Q: What is the target, and where does the binder sit on it?

A: It is a protein with a 2Fe-2S ferredoxin-type domain. The binder, a helical miniprotein of 94 residues, lies against an acidic helix, a cysteine-containing loop and the target's acidic C-terminus.

Q: The target sequence is MATIYVTDRDGTEHQIDGTVGQSLMEALRELDYGVEALCGGMCSCATCHVFIESEWYTGLTPPQDDELELLEETESYQVSHSRLSCQVEFAAALAGIRLTIAPEE

The starting binder is SPLERVKALVRRLMRGAKTYEEKLRLLEMILEEYRRYAEEMGEEAERNVRILEELIRELRRRRSERKMRQAKQVMLSLLMFFIRFMRREEERNQ

Predicted complex (target, then binder):
């Protein structure tokens, strides 16, 4: 398990534990202030949208075309920050990753 | 193409539309595009089409900003099913 820093929609930062080998969405959907994963992590909805801080974003595997196409259609899309948390595997190298829960669309 | 047509409607809804009535009309147009392909997109997409239909019906009856946000979320979820379906059709036809 390793630490994730999550800023909620009210701007409050939280420290949570994520399970290495699972997606970020799985850690975030357990939270009262977290993401709604309506699609169950199949990259088929924008409810797991997060903003990854730039230091961490550049080290992630780039989003695939379908993830990017969905994100670009959201109102809150932020180039170089937006990811679907279901598409980000939490690895040990991501310990201490910082992210913000995106606004509801 | 159908995908570009749907994406243009979605952009108008998410970024261009300013009034509740404009948003509702755009949701209805997008729903009709999804209905054409619902069976081919699969059981989950069909379920989401029915959910979107009900939300739109309720929005027509009574103004609700909360349900408008819910409808947009379901609509975006369907967009992902639609993108994946259209790409599979392109690969199959090559």
């Amino acid at each position: 398990m390793a630490t994730i820093y999550v800023t909620d929609r009210d701007g409050t930062e939280h420290q949570i534990d994520g399970t290495v080998g699972q997606s970020l969405m799985e850690a975030l959907r357990e939270l009262d202030y977290g993401v709604e994963a309506l699609c169950g992590g199949m990259c088929s909805c924008a409810t797991c949208h997060v903003f990854i801080e730039s230091e961490w974003y550049t080290g992630l595997t780039p989003p695939q075309d379908d993830e990017l196409e969905l994100l670009e259609e959201t109102e809150s899309y932020q180039v170089s920050h937006s990811r679907l948390s279901c598409q980000v595997e939490f690895a040990a190298a991501l310990a201490g990753i910082r992210l913000t829960i995106a606004p509801e669309e | 193409s159908p995908l570009e047509r749907v994406k243009a409607l979605v952009r108008r809804l998410m970024r261009g539309a300013k009034t509740y009535e404009e948003k509702l009309r755009l949701l209805e147009m997008i729903l009709e595009e999804y209905r054409r392909y619902a069976e081919e997109m699969g059981e989950e997409a069909e379920r989401n089409v029915r959910i979107l239909e009900e939300l739109i019906r309720e929005l027509r009856r009574r103004r609700s900003e909360r349900k408008m946000r819910q409808a947009k979320q379901v609509m975006l979820s369907l967009l992902m099913f639609f993108i994946r379906f259209m790409r599979r059709e392109e690969e199959r036809n090559q």

How is each mutant judged?

A: It is compared with the incumbent, the best design so far. All structures and outcomes come from computational predictions of the complex, not from measurements.

Q: In the starting binder, Gln73 rests on target Thr47, and Met80 on target Cys43, Ser44, Asp66 and Leu70. What does Q73K+M80W do?

A: The pair is predicted to diminish binding. The mutant has no reliable placement on the target, so its contacts are unknown, and the added charge cannot be separated from the added bulk.

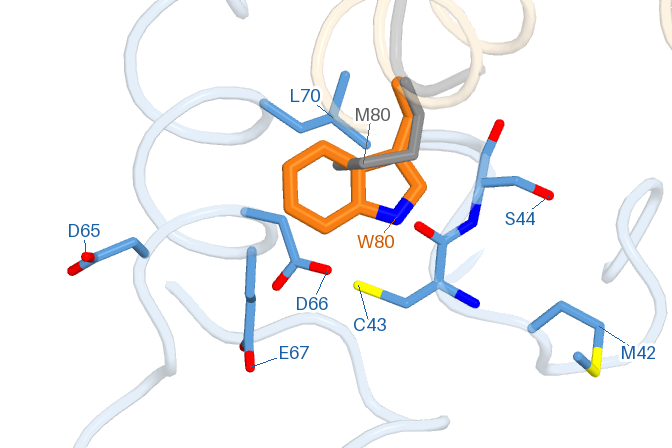
M80W overlaid on the starting pose near target Cys43, Ser44, Asp66 and Leu70, with the old side chain gray, the new one orange and target residues blue. These views use one predicted model apiece and draw its polar contacts as dashes; the discussion ignores those that don't recur across predictions.

Q: Binder Leu76 touches target Ala46, Leu70 and Glu105, while binder Ile83 meets target Glu69. How does L76V+I83M fare?

A: Predicted binding is reduced, and the docking is uncertain. Both swaps stay hydrophobic, so shape may matter: valine has less reach than leucine, and methionine is more flexible than isoleucine.

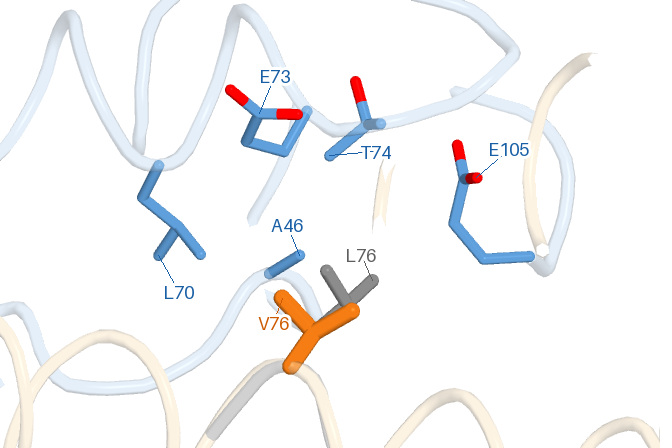
L76V on the starting pose, beside target Ala46, Leu70 and Glu105.

Q: What about S77L+R87N? Binder Ser77 hydrogen-bonds to the backbone of target Ser44 and touches Cys45, and binder Arg87 forms a salt bridge with target Glu69.

A: Predicted binding is greatly reduced, with no dependable pose. Leucine may crowd the loop while giving up the hydroxyl, and short, neutral asparagine cannot make a salt bridge.

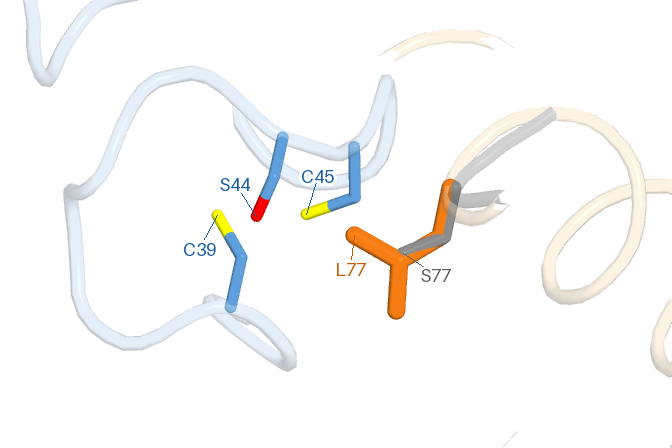
S77L on the starting pose, with target Cys39, Ser44 and Cys45.

Q: Binder Lys7 only grazes target Glu69 and Glu73. What happens with K7H?

A: This swap is predicted to diminish binding, and the new contacts are unclear. Histidine is mostly neutral, so the loss may reflect an attraction between lysine and the glutamates that needs little direct contact.

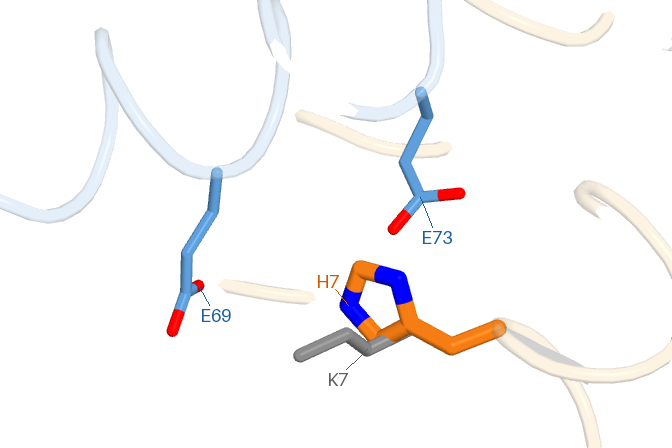
K7H on the starting pose, near target Glu69 and Glu73.

Q: And E39R+M80W? Binder Glu39, on helix 2, has no lasting target contact, while Met80 still lies against target Cys43, Ser44, Asp66 and Leu70.

A: Predicted binding is improved, and both swaps enter the incumbent. Arg39 also lacks a steady partner, but Trp80 packs against target Asp66, Glu67, Leu70, Leu84 and Gln87. Target Leu70 trades binder Leu76 for Ile83, and binder Glu4 comes near the like-charged target Glu69. The broad indole ring plausibly fills this patch better, and arginine may suit the target's negative charge, but this mutant isolates neither effect.

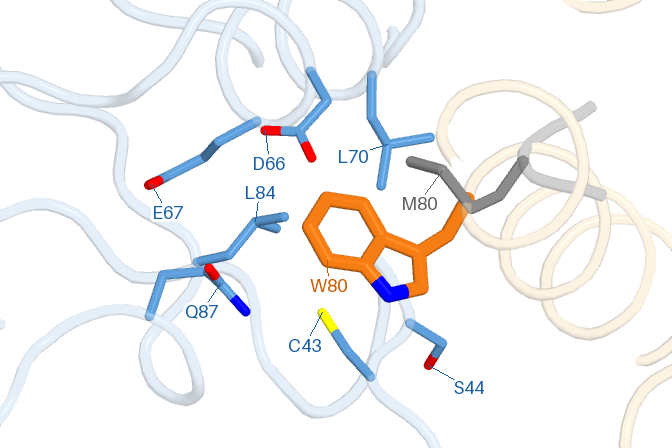
M80W among target Asp66, Glu67, Leu70, Leu84 and Gln87.

Q: In this incumbent, Gln70 leans on target Leu38, and Ser77 just brushes target Cys39 and Ser44. What comes of Q70V+S77V?

A: Together they are predicted to diminish binding sharply, and no clear pose emerges. Valine branches close to the backbone and is a poor helix former, so two of them could unsettle helix 4 as well as remove polar groups.

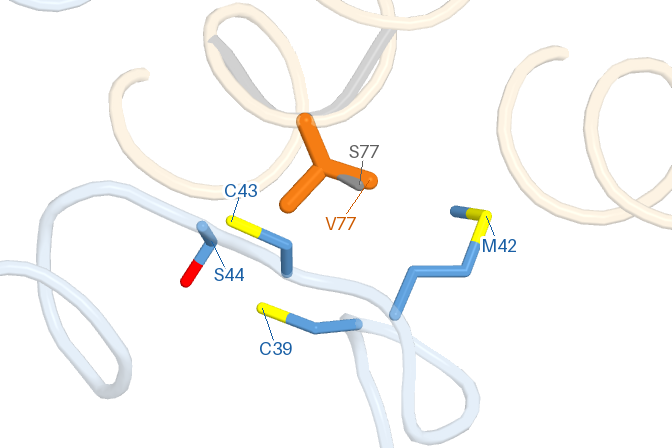
S77V overlaid on the incumbent's pose, near target Cys39, Met42 and Ser44.

Q: Q70P+K72Y replaces that same glutamine and binder Lys72, which hydrogen-bonds to the backbone of target Glu105. What is the result?

A: Predicted binding is much reduced, and the contacts cannot be trusted. Proline may kink helix 4, while tyrosine removes a positive charge beside the acidic C-terminus. Either could be responsible.

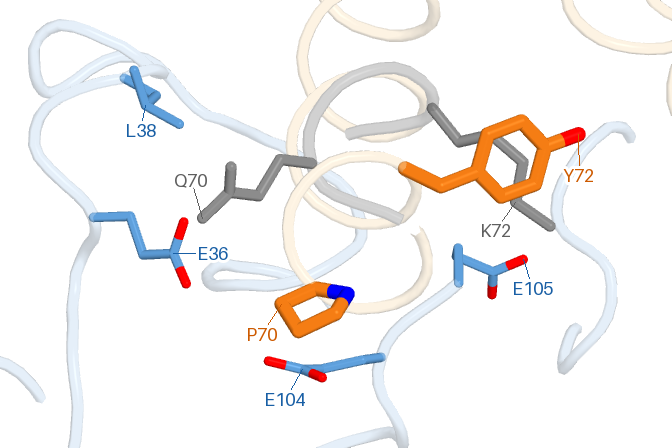
K72Y and Q70P on the incumbent's pose, with target Leu38, Glu104 and Glu105.

Q: Binder Gln73 now lightly touches target Ala46 and Glu104, and binder Phe81 has no consistent target partner. How about Q73K+F81I?

A: The mutant is predicted to diminish binding greatly and has no settled placement. Such sparse contacts do not explain that. Q73K has now appeared in two losing pairs, which makes it a suspect without proving it the cause.

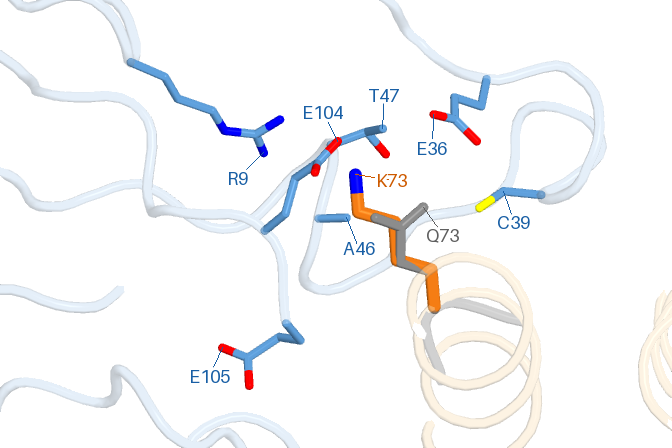
Q73K on the incumbent's pose, near target Ala46, Thr47 and Glu104.

Q: Binder Ile30, on helix 2, makes no regular contact with the target. What does I30L do?

A: It is predicted to boost binding and is carried forward. Leu30 stays off the interface too. Elsewhere, binder Ser77 gains a hydrogen bond to target Ser44, Trp80 reaches target Cys45 and Arg87 meets target Asp65, although Lys72 loses its bond to target Glu105. Leucine generally favors helices, and may adjust the binder's own packing so that helix 4 sits better.

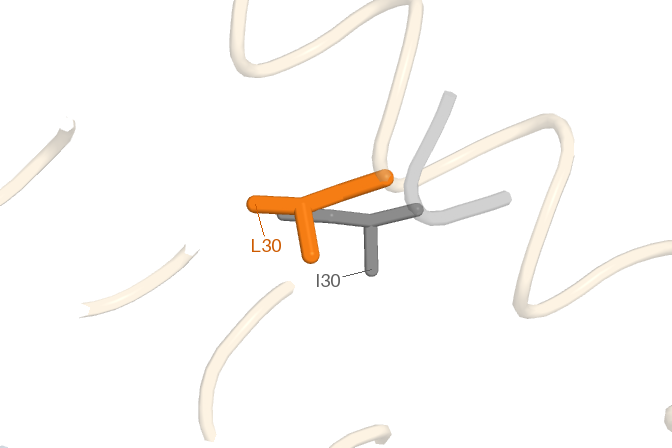
I30L, with no target residue close enough to draw.

Q: On binder helix 1, Leu3 skims target Glu69, and Arg15 hydrogen-bonds to the backbone of target Glu72 and Thr74. What about L3H+R15K?

A: Predicted binding is improved, making this the incumbent. His3 hydrogen-bonds to target Glu69. Lys15 keeps the bond to target Glu72, gives up Thr74 and lies against Glu73. Binder Val10 also meets target Glu73, Lys72 regains its bond to target Glu105, and binder Glu4 is no longer close to target Glu69. Helix 1 seems better matched to the acidic surface, though the credit cannot be divided between the swaps.

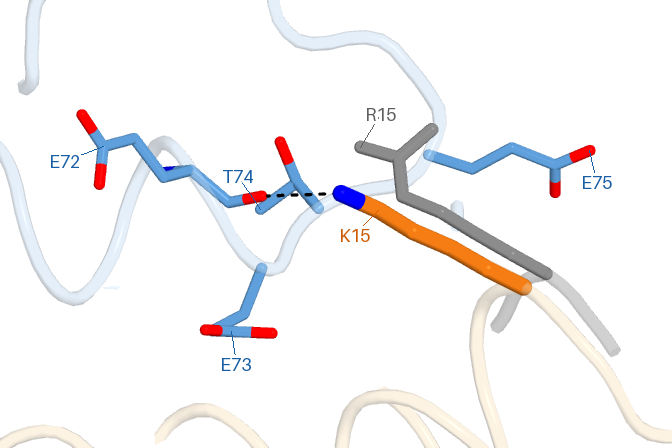
R15K beside target Glu72, Glu73, Thr74 and Glu75.

Q: Binder Pro2 has no stable target contact, and Gln73 now grazes target Leu38, Thr47, Glu104 and Glu105. How does P2A+Q73S turn out?

A: Predicted binding is strongly reduced, and the pose is unresolved. The cause could lie at the start of helix 1 or in the shorter side chain on helix 4.

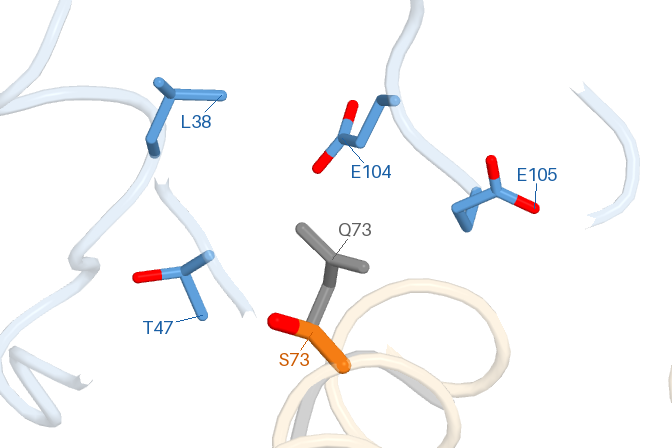
Q73S on the incumbent's pose, amid target Leu38, Thr47, Glu104 and Glu105.

Q: And Q73S alone, starting from those same light contacts?

A: It too is predicted to diminish binding greatly, again without a reliable pose, so the loss does not require P2A. Glutamine's length may help it span a polar gap, but its faint contacts leave the size of the effect unexplained.

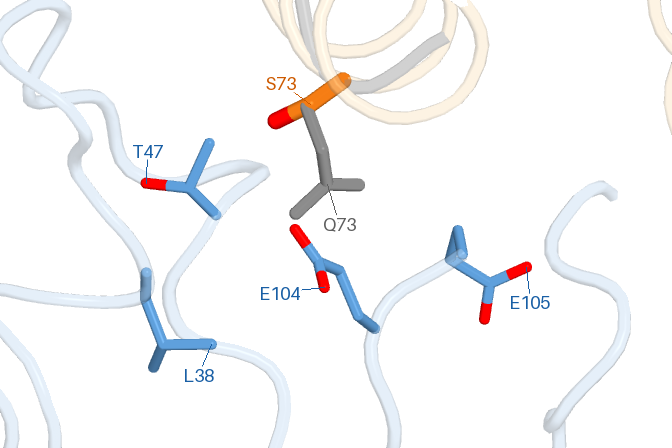
Q73S overlaid on the incumbent's pose, with target Leu38, Thr47, Glu104 and Glu105.

Q: Binder Arg11 lies against target Glu73 in a salt bridge. Binder Arg87 bridges to target Glu69 and touches Asp65 and Asp66. What does R11K+R87L give?

A: A large reduction in predicted binding, with uncertain docking. Lysine keeps the charge but has less reach, while leucine puts an uncharged group among carboxylates. Either salt bridge may be the costly one to disturb.

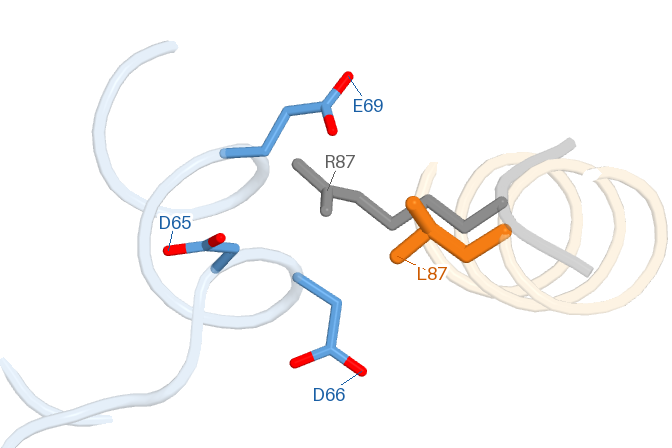
R87L on the incumbent's pose, facing target Asp65, Asp66 and Glu69.

Q: What of K15T+R84Y? Binder Lys15 holds the backbone of target Glu72 and touches Glu73, and binder Arg84 forms a salt bridge with target Asp66.

A: Predicted binding is sharply reduced, and no trustworthy contacts emerge. Each swap removes a positive charge facing acidic residues, which probably weakens the grip of helix 1, helix 4 or both.

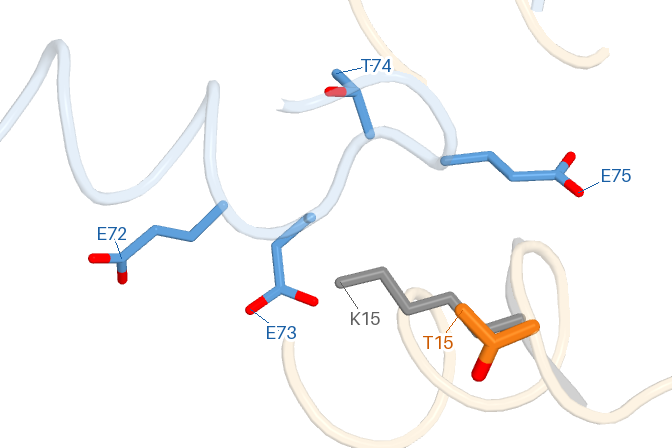
K15T on the incumbent's pose, near target Glu72, Glu73 and Thr74.

Q: Binder Trp80 covers target Cys45, Asp66, Glu67, Leu70, Leu84 and Gln87. What if W80M restores the original residue?

A: That is predicted to diminish binding greatly. Met80 retains only target Leu70 and Leu84. Binder Lys72 and Ile83 lose their contacts with target Glu105 and Leu70, respectively, and gains elsewhere, such as binder Leu76 on target Ala46, do not compensate. This single swap isolates tryptophan's contribution, which likely comes from a rigid ring broad enough to span the patch.

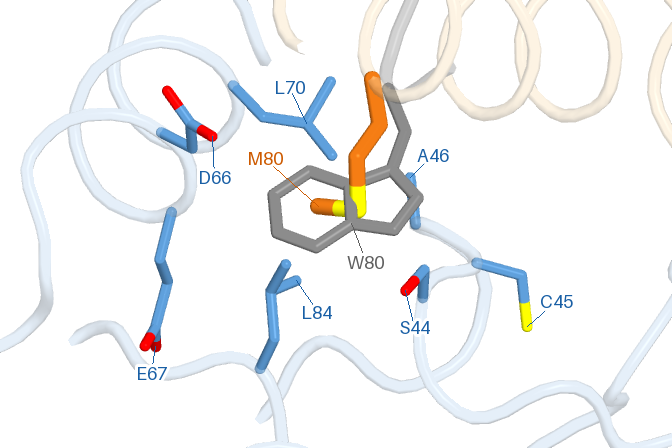
W80M among target Cys45, Asp66, Glu67, Leu70 and Leu84.

Q: Binder Tyr34, on helix 2, makes no regular contact with the target. What does Y34L do?

A: Predicted binding is greatly reduced. Leu34 has no steady target partner either, but the pose shifts: binder Lys7 and Lys15 no longer rest on target Glu69 and Glu73, and Ser77 loses its bond to target Ser44. The tyrosine may brace the helices that do the binding.

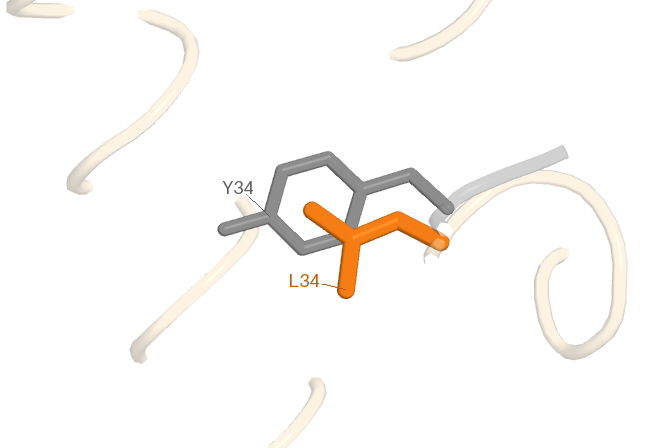
Y34L, with no target residue near enough to show.

Q: Binder Leu79 sits against target Leu70 and Glu73, next to Trp80 and its patch around target Leu70 and Leu84. How does L79K+W80N fare?

A: It is predicted to diminish binding severely, leaving the placement in doubt. Both swaps put polar groups where nonpolar surfaces meet, and burying those groups probably costs more than lysine could gain from a nearby glutamate.

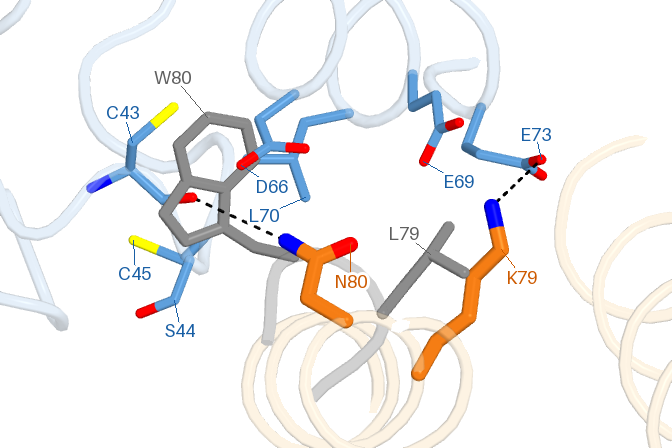
W80N and L79K with target Cys45, Asp66, Leu70 and Glu73.

Q: And H3R+W80L? Binder His3 hydrogen-bonds to target Glu69, and Trp80 covers the same patch as before.

A: Predicted binding is reduced. Arg3 makes a salt bridge with target Glu69, but Leu80 touches only target Leu70. Leucine appears too small for the patch. The new bridge may offset part of the loss, though nothing here isolates it.

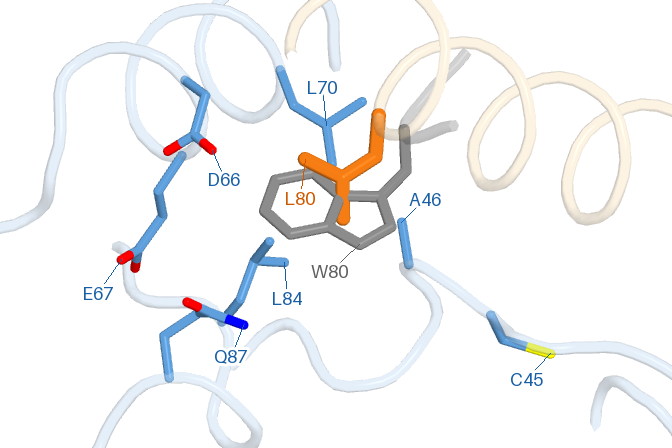
W80L near target Asp66, Glu67, Leu70, Leu84 and Gln87.

Q: Binder Leu76 rests on target Glu105, and Ser77 hydrogen-bonds to target Ser44. What happens with L76H+S77D?

A: Predicted binding is much reduced, with no convincing pose. Histidine makes a nonpolar contact more polar, and aspartate brings negative charge toward an acidic target. Both are plausible causes.

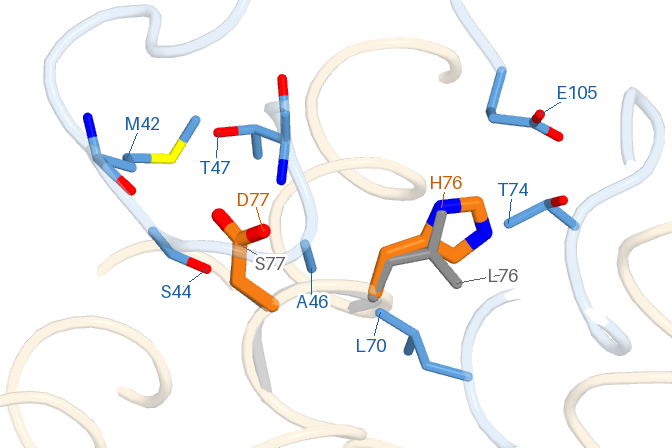
L76H and S77D on the incumbent's pose, near target Ser44, Ala46 and Glu105.

Q: Which design is best overall?

A: The one carrying L3H+R15K+I30L+E39R+M80W. Its predicted binding is greatly improved over the start, and its interface is modelled with confidence. Its sequence is SPHERVKALVRRLMKGAKTYEEKLRLLEMLLEEYRRYAREMGEEAERNVRILEELIRELRRRRSERKMRQAKQVMLSLLWFFIRFMRREEERNQ

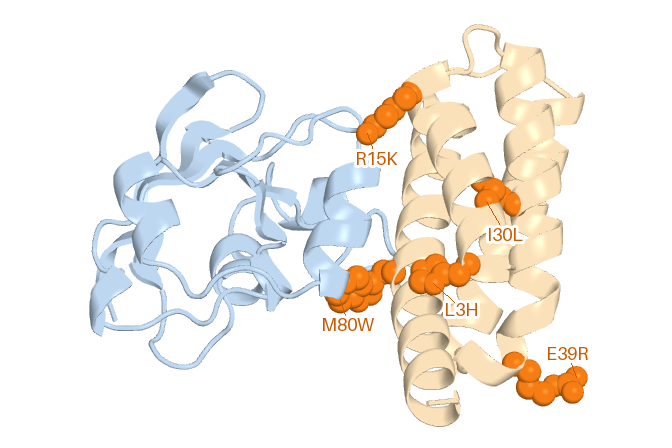
The whole final complex, with the target pale blue, the binder pale orange and side chains that differ from the start as orange spheres.

Q: What does this target want from a binder?

A: The predictions favor a hydrophobic center on binder helix 4: tryptophan at position 80, with Leu79 and Ile83 joining it over target Leu70. Nearby, they favor nonpolar Leu76, a small hydrogen-bonding serine at 77 and glutamine at 73, despite its light contacts.

Around that center, they favor positive charges and hydrogen-bond donors. Binder Arg84 pairs with target Asp66; binder His3, Lys7 and Arg87 with target Glu69; binder Arg11 and Lys15 with target Glu73 and the Glu72 backbone; and binder Arg69 and Lys72 with the target's C-terminus. Away from the interface, they prefer Leu30 and Tyr34 in the binder, probably as support for its helices.

They disfavor a smaller residue at 80 and serine at 73. Judging mostly from paired swaps, they also disfavor losing positive charges at the rim, adding polar groups to the hydrophobic center, putting a hydrophobic or acidic residue at 77, and placing proline in helix 4.